Biochemist: The target is a histone acetyltransferase HPA2-related acetyltransferase from Acidocella: MTLPPPTPRAKLELETVTGEEAQAALPDLARLRIEVFREFPYLYDGDEAHERDYLQTYVRVKGAAIVLARIGERIVGAATCLPLSAETQAVKTPFLEAGIDISDIFYFGESVLEKAYRGRGLGVGFFVARERQARAYGATLAAFCAVQRPASHWLRPDGYQPLDGFWTKRGFTRREDLVCQMSWRDVDEAAASTKNLTFWTKRL

The starting design is a 69-residue minibinder: QPPPSNMSFFERLIDFLLERGASDALDIVFEFIEDDDEDEETIRAALEALRDAGFDLSDEDFEELLRAR

A model of the two together, with the target as the first chain:
């Protein structure tokens, strides 16, 4: 009995999807979000059904897109983007209260990768692909927000590497003047609590 | 005056390849990115690997990608 021939190596690919293709990816995106955002600093205790309902926005909104990282047929990461005007009021409020016109702002919703695929340049690829979507839409500013946790947080991993330097190298600037609030239940909490998230912005 | 572009070399390379729909080339480039390391030796090795794999990079493409960093 001979061994089967070796399978060709699956290639790591990035693909920006919209519409029906984005719809087909939502179950994987929901699972990836729950897995990755359970980690510090988000500590998010979520469920897949709620996530899939939330993610419908990225399928329905004109200009919205999902960037998929795949190896073969397997989705190992994803990043989302859409016009800021289509986001929830909570996300828009800091800009509106500051008197900022949001019509030309593109929002980067999330970026998630399976742990085995981090540190290999895919995060850079996610930013490049979403900035291309933003420019095609006609946006002049990209924005995302990030949760801040105390340095002494008891669930902070030893050797945790903050992403602030990575985001700065992507050309983003921290906006301490733009803070939104979101609520979720941390994995160590009995009930949901309010988190502060600080925006980062980049001129395109 | 607007500020100059602050795209890094590998950001410009990925953008260039996405514009051409070159998914095979992205897999090659990712072998050279390690925590966004952009030293000169790594940059030239990445460009040479793309050419060696048969990706059509003109001399003008090489010069433009190198000049932008």

How does it sit?

Structural biologist: Its first helix lies against target V124, G125, V128 and A129, with salt bridges to R132 and R170. Its second meets the target strand around L12 and L14. All structures and mutation effects here are computed predictions, not measurements.

Biochemist: Binder E19 forms a salt bridge with target R132. Would E19D be a gain or a loss for binding?

Structural biologist: Neither, by prediction. The shorter acid still reaches R132, which probably explains it. The starting design remains our best so far, the incumbent.

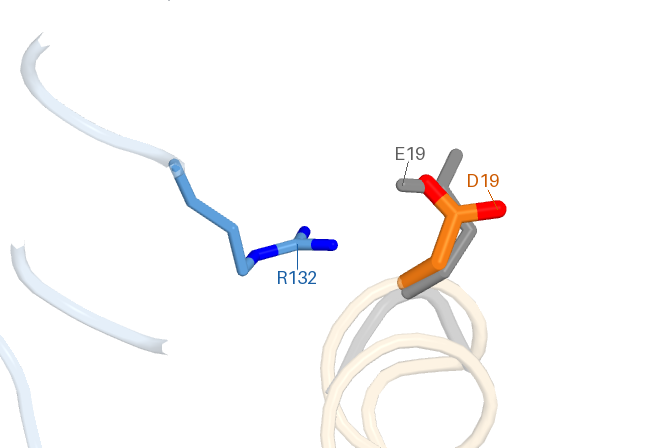
E19D beside target R132, with the old side chain gray, the new one orange and target residues blue. Dashes in these pictures mark polar contacts in a single prediction; the text goes by what most predictions agree on, which may be fewer bonds.

Biochemist: Binder D27 touches target K11 and L12, hydrogen-bonding to the L12 backbone. Could D27Q weaken the interaction?

Structural biologist: Unlikely; predicted binding stays similar. Glutamine gives up K11 but keeps both L12 interactions, suggesting the charge is dispensable.

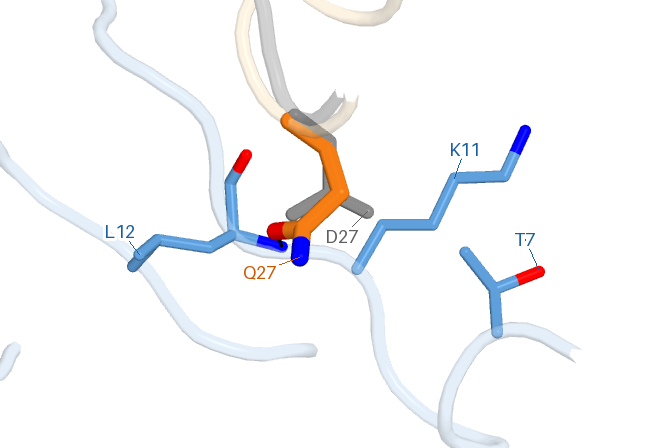
D27Q with target T7, K11 and L12.

Biochemist: Binder I14 rests against target V124, G125 and V128. Hypothetically, would I14L make binding worse or better?

Structural biologist: Neither, as modelled. Leucine loses G125 but covers both valines, apparently enough hydrophobic contact.

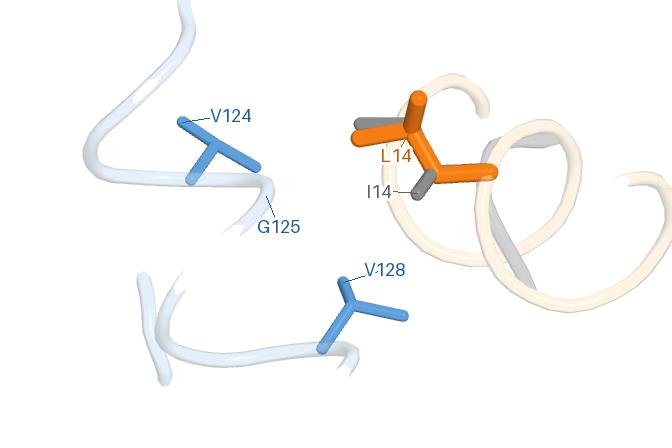
I14L with target V124, G125 and V128.

Biochemist: Binder E19 pairs with target R132, F30 contacts target L12, L14, G121 and L122, and I33 touches target G121. Could E19K, F30T and I33Y together cost some grip?

Structural biologist: Yes, the predicted grip loosens greatly, and the pose shifts. Lysine puts a positive charge beside R132, threonine contacts target G121 and V124 but not the leucines, and tyrosine meets target V124 and R170. Repulsion and lost packing are plausible causes, but no mutation is isolated.

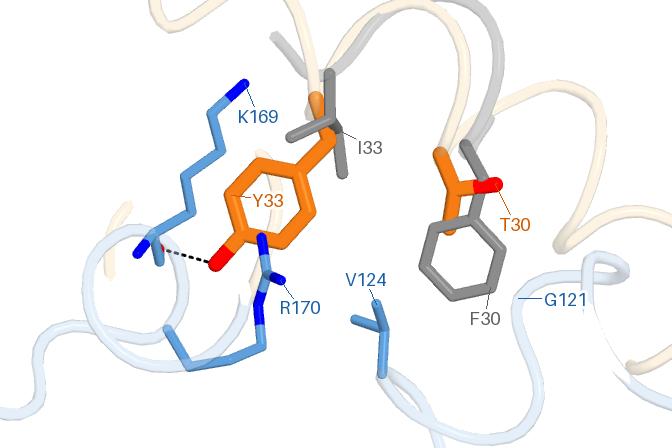
F30T and I33Y with target G121, V124, K169 and R170, the old binder laid onto the new pose.

Biochemist: Binder E11 and D36 both pair with target R170; E11 also touches target V128, and I14 covers the valine patch. How would you label E11Q, I14N and D36E together: beneficial, detrimental or neutral?

Structural biologist: Strongly detrimental, by prediction. No reliable pose emerges. A polar side chain on the valines and a lost charge beside R170 could both contribute.

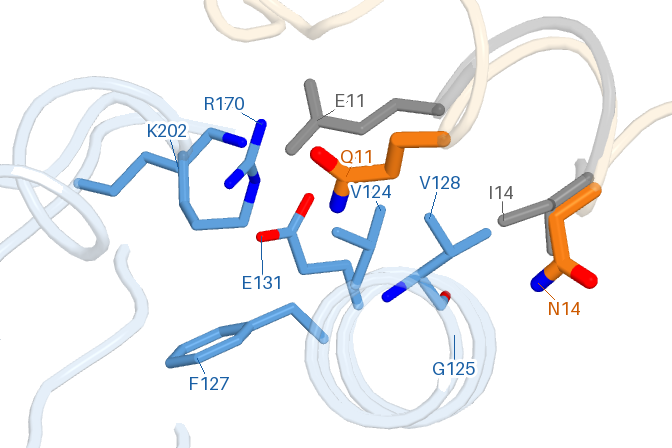
E11Q and I14N laid onto the earlier pose, near target V124, V128 and R170.

Biochemist: Binder L18 leans on target A129 and R132. Is L18A a gain or a loss?

Structural biologist: A large predicted loss. Alanine only grazes R132, and binder I14 loses target V124 and G125. Leucine's bulk seems to keep this stretch of helix seated.

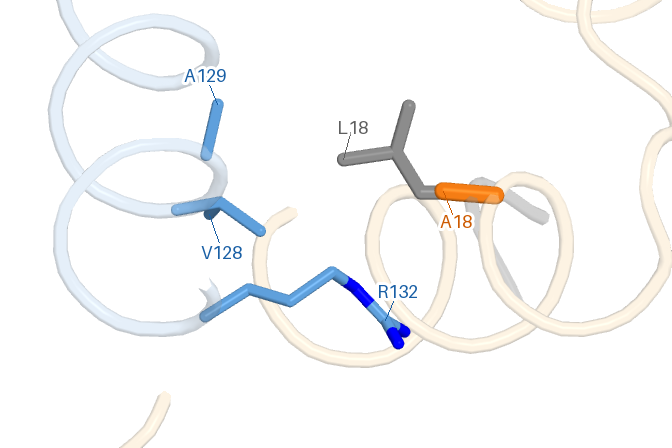
L18A with target V128, A129 and R132.

Biochemist: Back to binder D27, against target K11 and L12. Could D27E weaken the interaction?

Structural biologist: Unlikely; it is expected to stay similar. Like glutamine, glutamate keeps the L12 packing and backbone hydrogen bond, so the extra length seems tolerated.

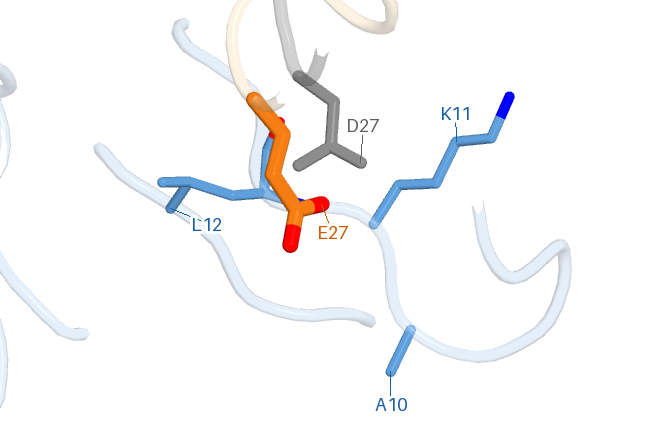
D27E with target A10, K11 and L12.

Biochemist: Binder E11 touches target V128 and pairs with R170. Would E11H make this binder worse or better?

Structural biologist: Worse, in the prediction. Histidine keeps V128 and hydrogen-bonds to target E131, which apparently cannot replace the lost salt bridge.

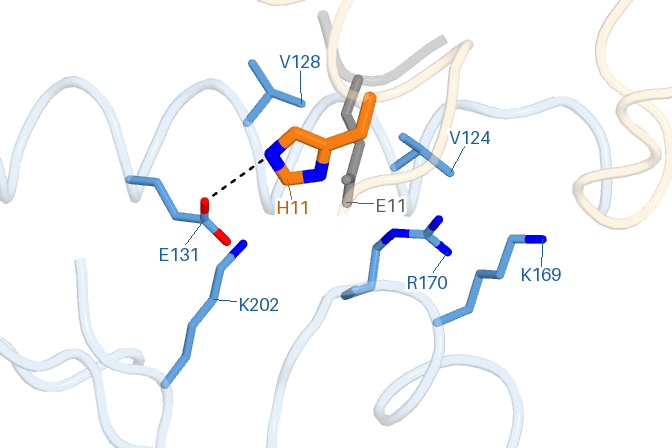
E11H with target V128, E131 and R170.

Biochemist: Binder F10 has no stable contact, while D15 and E19 pair with target R132, D15 adding a backbone hydrogen bond. Could F10L, D15L and E19D cost some grip?

Structural biologist: No, the predicted grip tightens, and this candidate becomes the incumbent. Binder L10 reaches target V124, L15 lies against target V128 and R132, and D19 keeps its salt bridge. Broader hydrophobic coverage is the likely reason. E19D alone is neutral, which points toward the leucines without separating them.

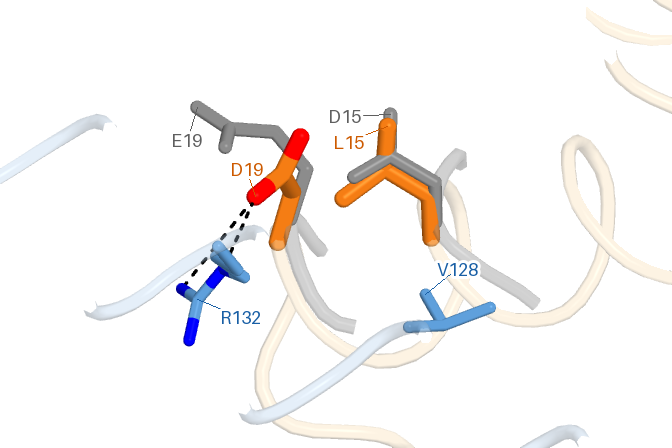
D15L and E19D with target V128 and R132.

Biochemist: In that incumbent, I14 still covers target V124, G125 and V128. Is I14A beneficial, detrimental or neutral?

Structural biologist: Strongly detrimental, as computed, with no dependable placement. Since leucine is tolerated earlier, the patch probably needs more hydrophobic bulk than alanine offers.

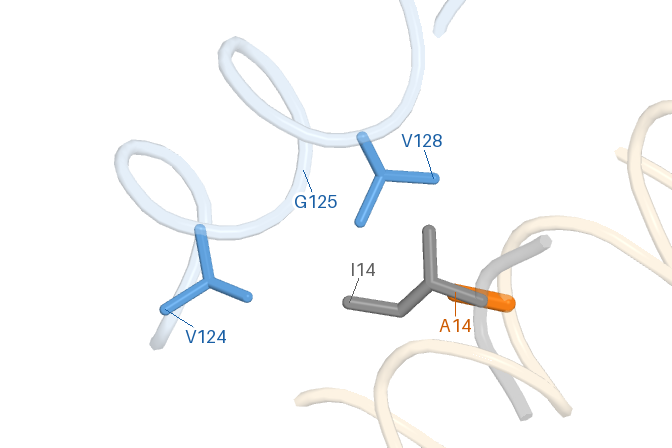
I14A with target V124, G125 and V128.

Biochemist: Binder E31 now pairs with target R9, D36 pairs with target R170, and D35 has no regular partner. Are E31P, D35N and D36A a gain or a loss?

Structural biologist: A large predicted loss. Both salt bridges go, although the alanine makes a backbone hydrogen bond to target K169, and binder L10 and I14 leave target V124. Removing acids may hurt, and proline may distort the second helix; their shares are unknown.

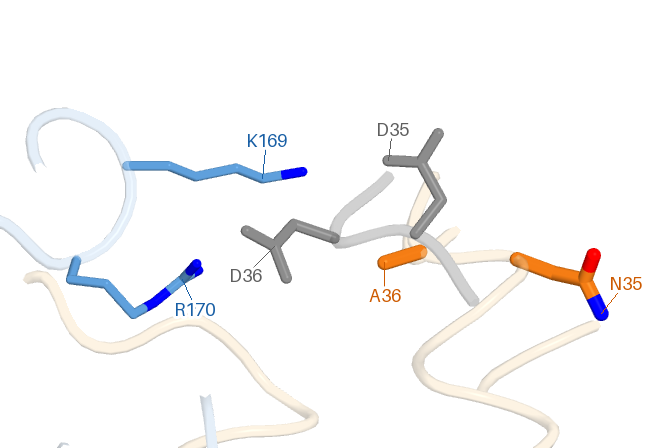
D36A and D35N with target K169 and R170.

Biochemist: Binder E11 still contacts target V128 and R170. Could E11W weaken the interaction?

Structural biologist: Yes, predicted binding weakens sharply, and the pose becomes uncertain. Tryptophan cannot form the salt bridge and may crowd the site.

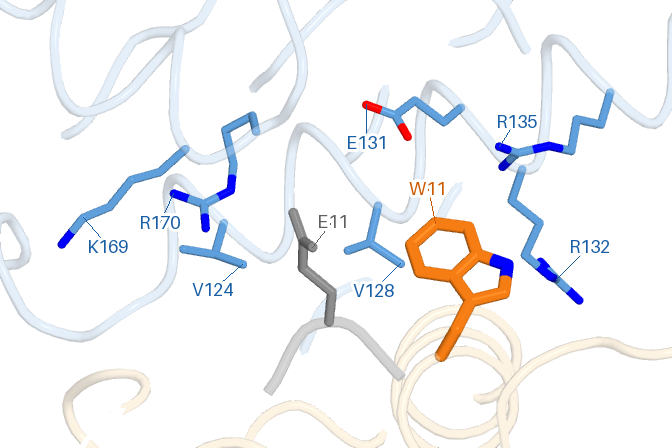
E11W laid onto the earlier pose, near target V128, E131 and R170.

Biochemist: Binder I14 covers the target valines, D19 pairs with target R132, and F30 touches target L12, R120 and G121. Would I14M, D19A and F30M make binding worse or better?

Structural biologist: Far worse, as modelled, with no trustworthy pose. Flexible methionines may fit less snugly, and alanine removes a charge, but the causes cannot be separated.

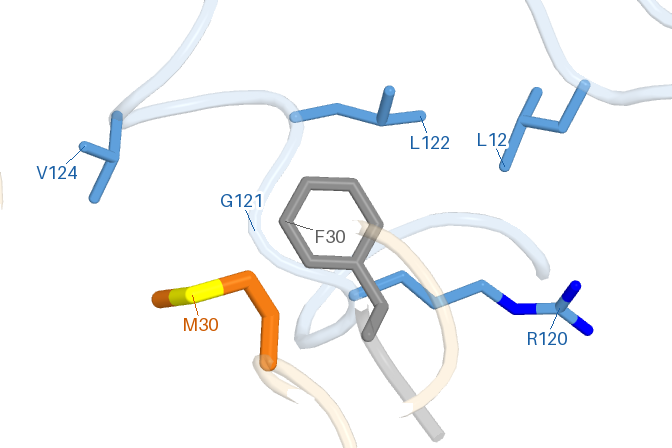
F30M with target L12, R120, G121, L122 and V124.

Biochemist: Binder S8, in a loop, just brushes target R170. Could S8T cost some grip?

Structural biologist: No, the computed grip tightens, making this the incumbent. Threonine rests against target K169. Binder D35 now touches K169 and pairs with R170, while D36 switches its salt bridge from R170 to K169. The added methyl may help settle both loops against these basic residues.

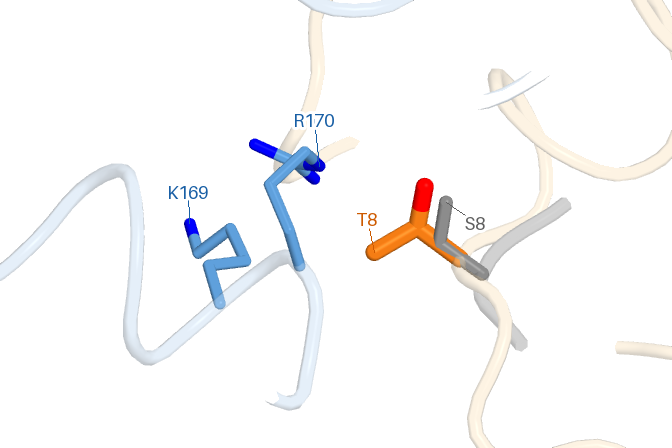
S8T with target K169 and R170.

Biochemist: Binder D27 hydrogen-bonds to target L12; E31 now lacks a lasting contact, as does A46 in the third helix. Which label fits D27Q, E31D and A46V: beneficial, detrimental or neutral?

Structural biologist: Detrimental, by prediction. Glutamine touches L12 but loses the hydrogen bond. D27Q alone keeps it in the starting design, so the accompanying mutations or changed background may matter; the contacts don't say how.

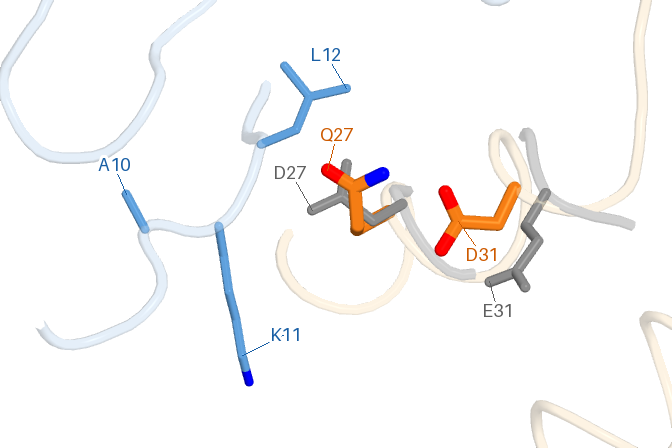
D27Q and E31D with target A10, K11 and L12.

Biochemist: With T8 in place, binder E11 still meets target V128 and R170. Is E11W a gain or a loss here?

Structural biologist: Again a large predicted loss, without a credible pose. The rearranged loop contacts apparently cannot compensate for replacing this acid with a bulky ring.

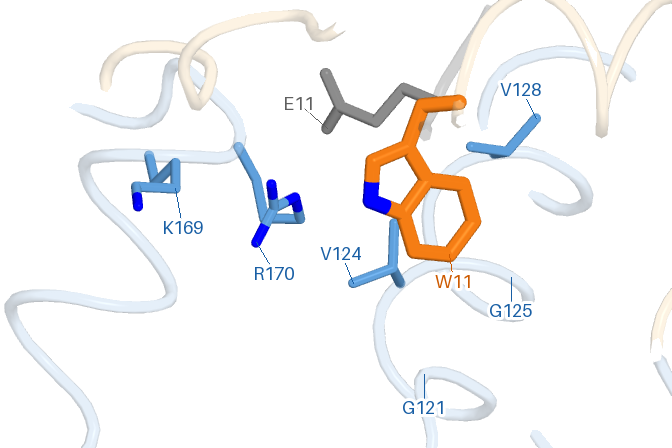
E11W laid onto the earlier pose, near target V124, V128, K169 and R170.

Biochemist: Binder E64, in the fourth helix, has no consistent target contact. Could E64A weaken the interaction?

Structural biologist: Unlikely; predicted binding stays similar. Alanine makes no contact either, as fits a position away from the interface.

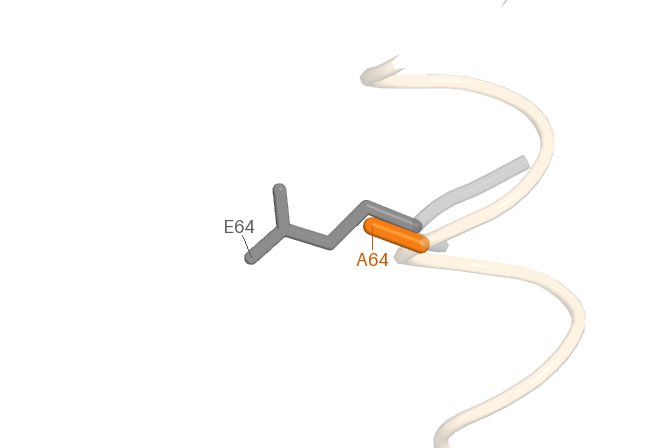
E64A, with no target residue close enough to draw.

Biochemist: Binder E11 and D19 pair with target R170 and R132 respectively, and L26 touches target L14. Would E11N, D19P and L26K make binding worse or better?

Structural biologist: Far worse, by prediction, with no reliable placement. Losing two acids, putting proline in a helix and charging a hydrophobic contact could each contribute.

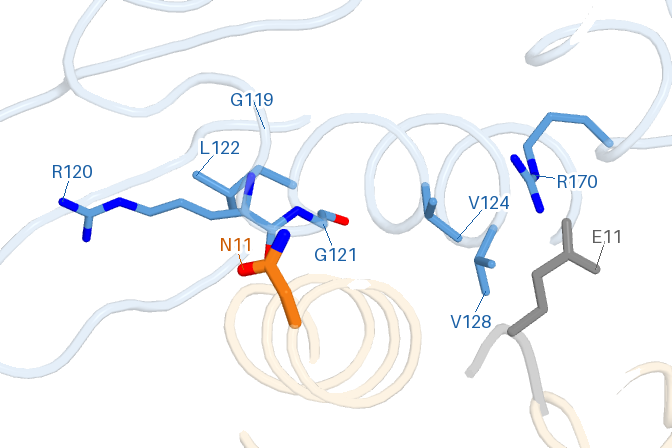
E11N laid onto the earlier pose, near target V124, V128 and R170.

Biochemist: Which candidate is best overall?

Structural biologist: The incumbent carrying S8T, F10L, D15L and E19D, which has a confidently modelled interface and is predicted to bind far better than the start: QPPPSNMTFLERLILFLLDRGASDALDIVFEFIEDDDEDEETIRAALEALRDAGFDLSDEDFEELLRAR

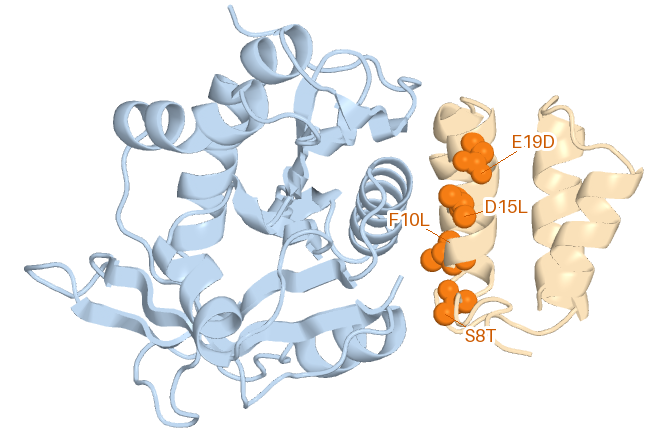
The final complex, target pale blue and binder pale orange, with side chains that differ from the start as orange spheres.

Biochemist: What does this target want from a binder?

Structural biologist: The predictions favor a hydrophobic helix face over target V124, V128 and A129: isoleucine or leucine at binder position 14, leucine at 18, and leucines at 10 and 15, which are supported only jointly. Around it they favor acids, with glutamate at 11 for target R170 and either acid at 19 for target R132. Threonine at 8 and the loop aspartates at 35 and 36 engage target K169 and R170.

On the second helix, binder L26 and F30 cover target leucines, though neither is mutated alone, and position 27 accepts aspartate, glutamate or glutamine when the hydrogen bond to target L12 survives.

The predictions argue against alanine at binder position 14 or 18 and histidine or tryptophan at 11. Less certainly, since the evidence comes from combined mutations, they disfavor helix prolines, replacing F30, stripping the loop acids, and positive charge beside target R132.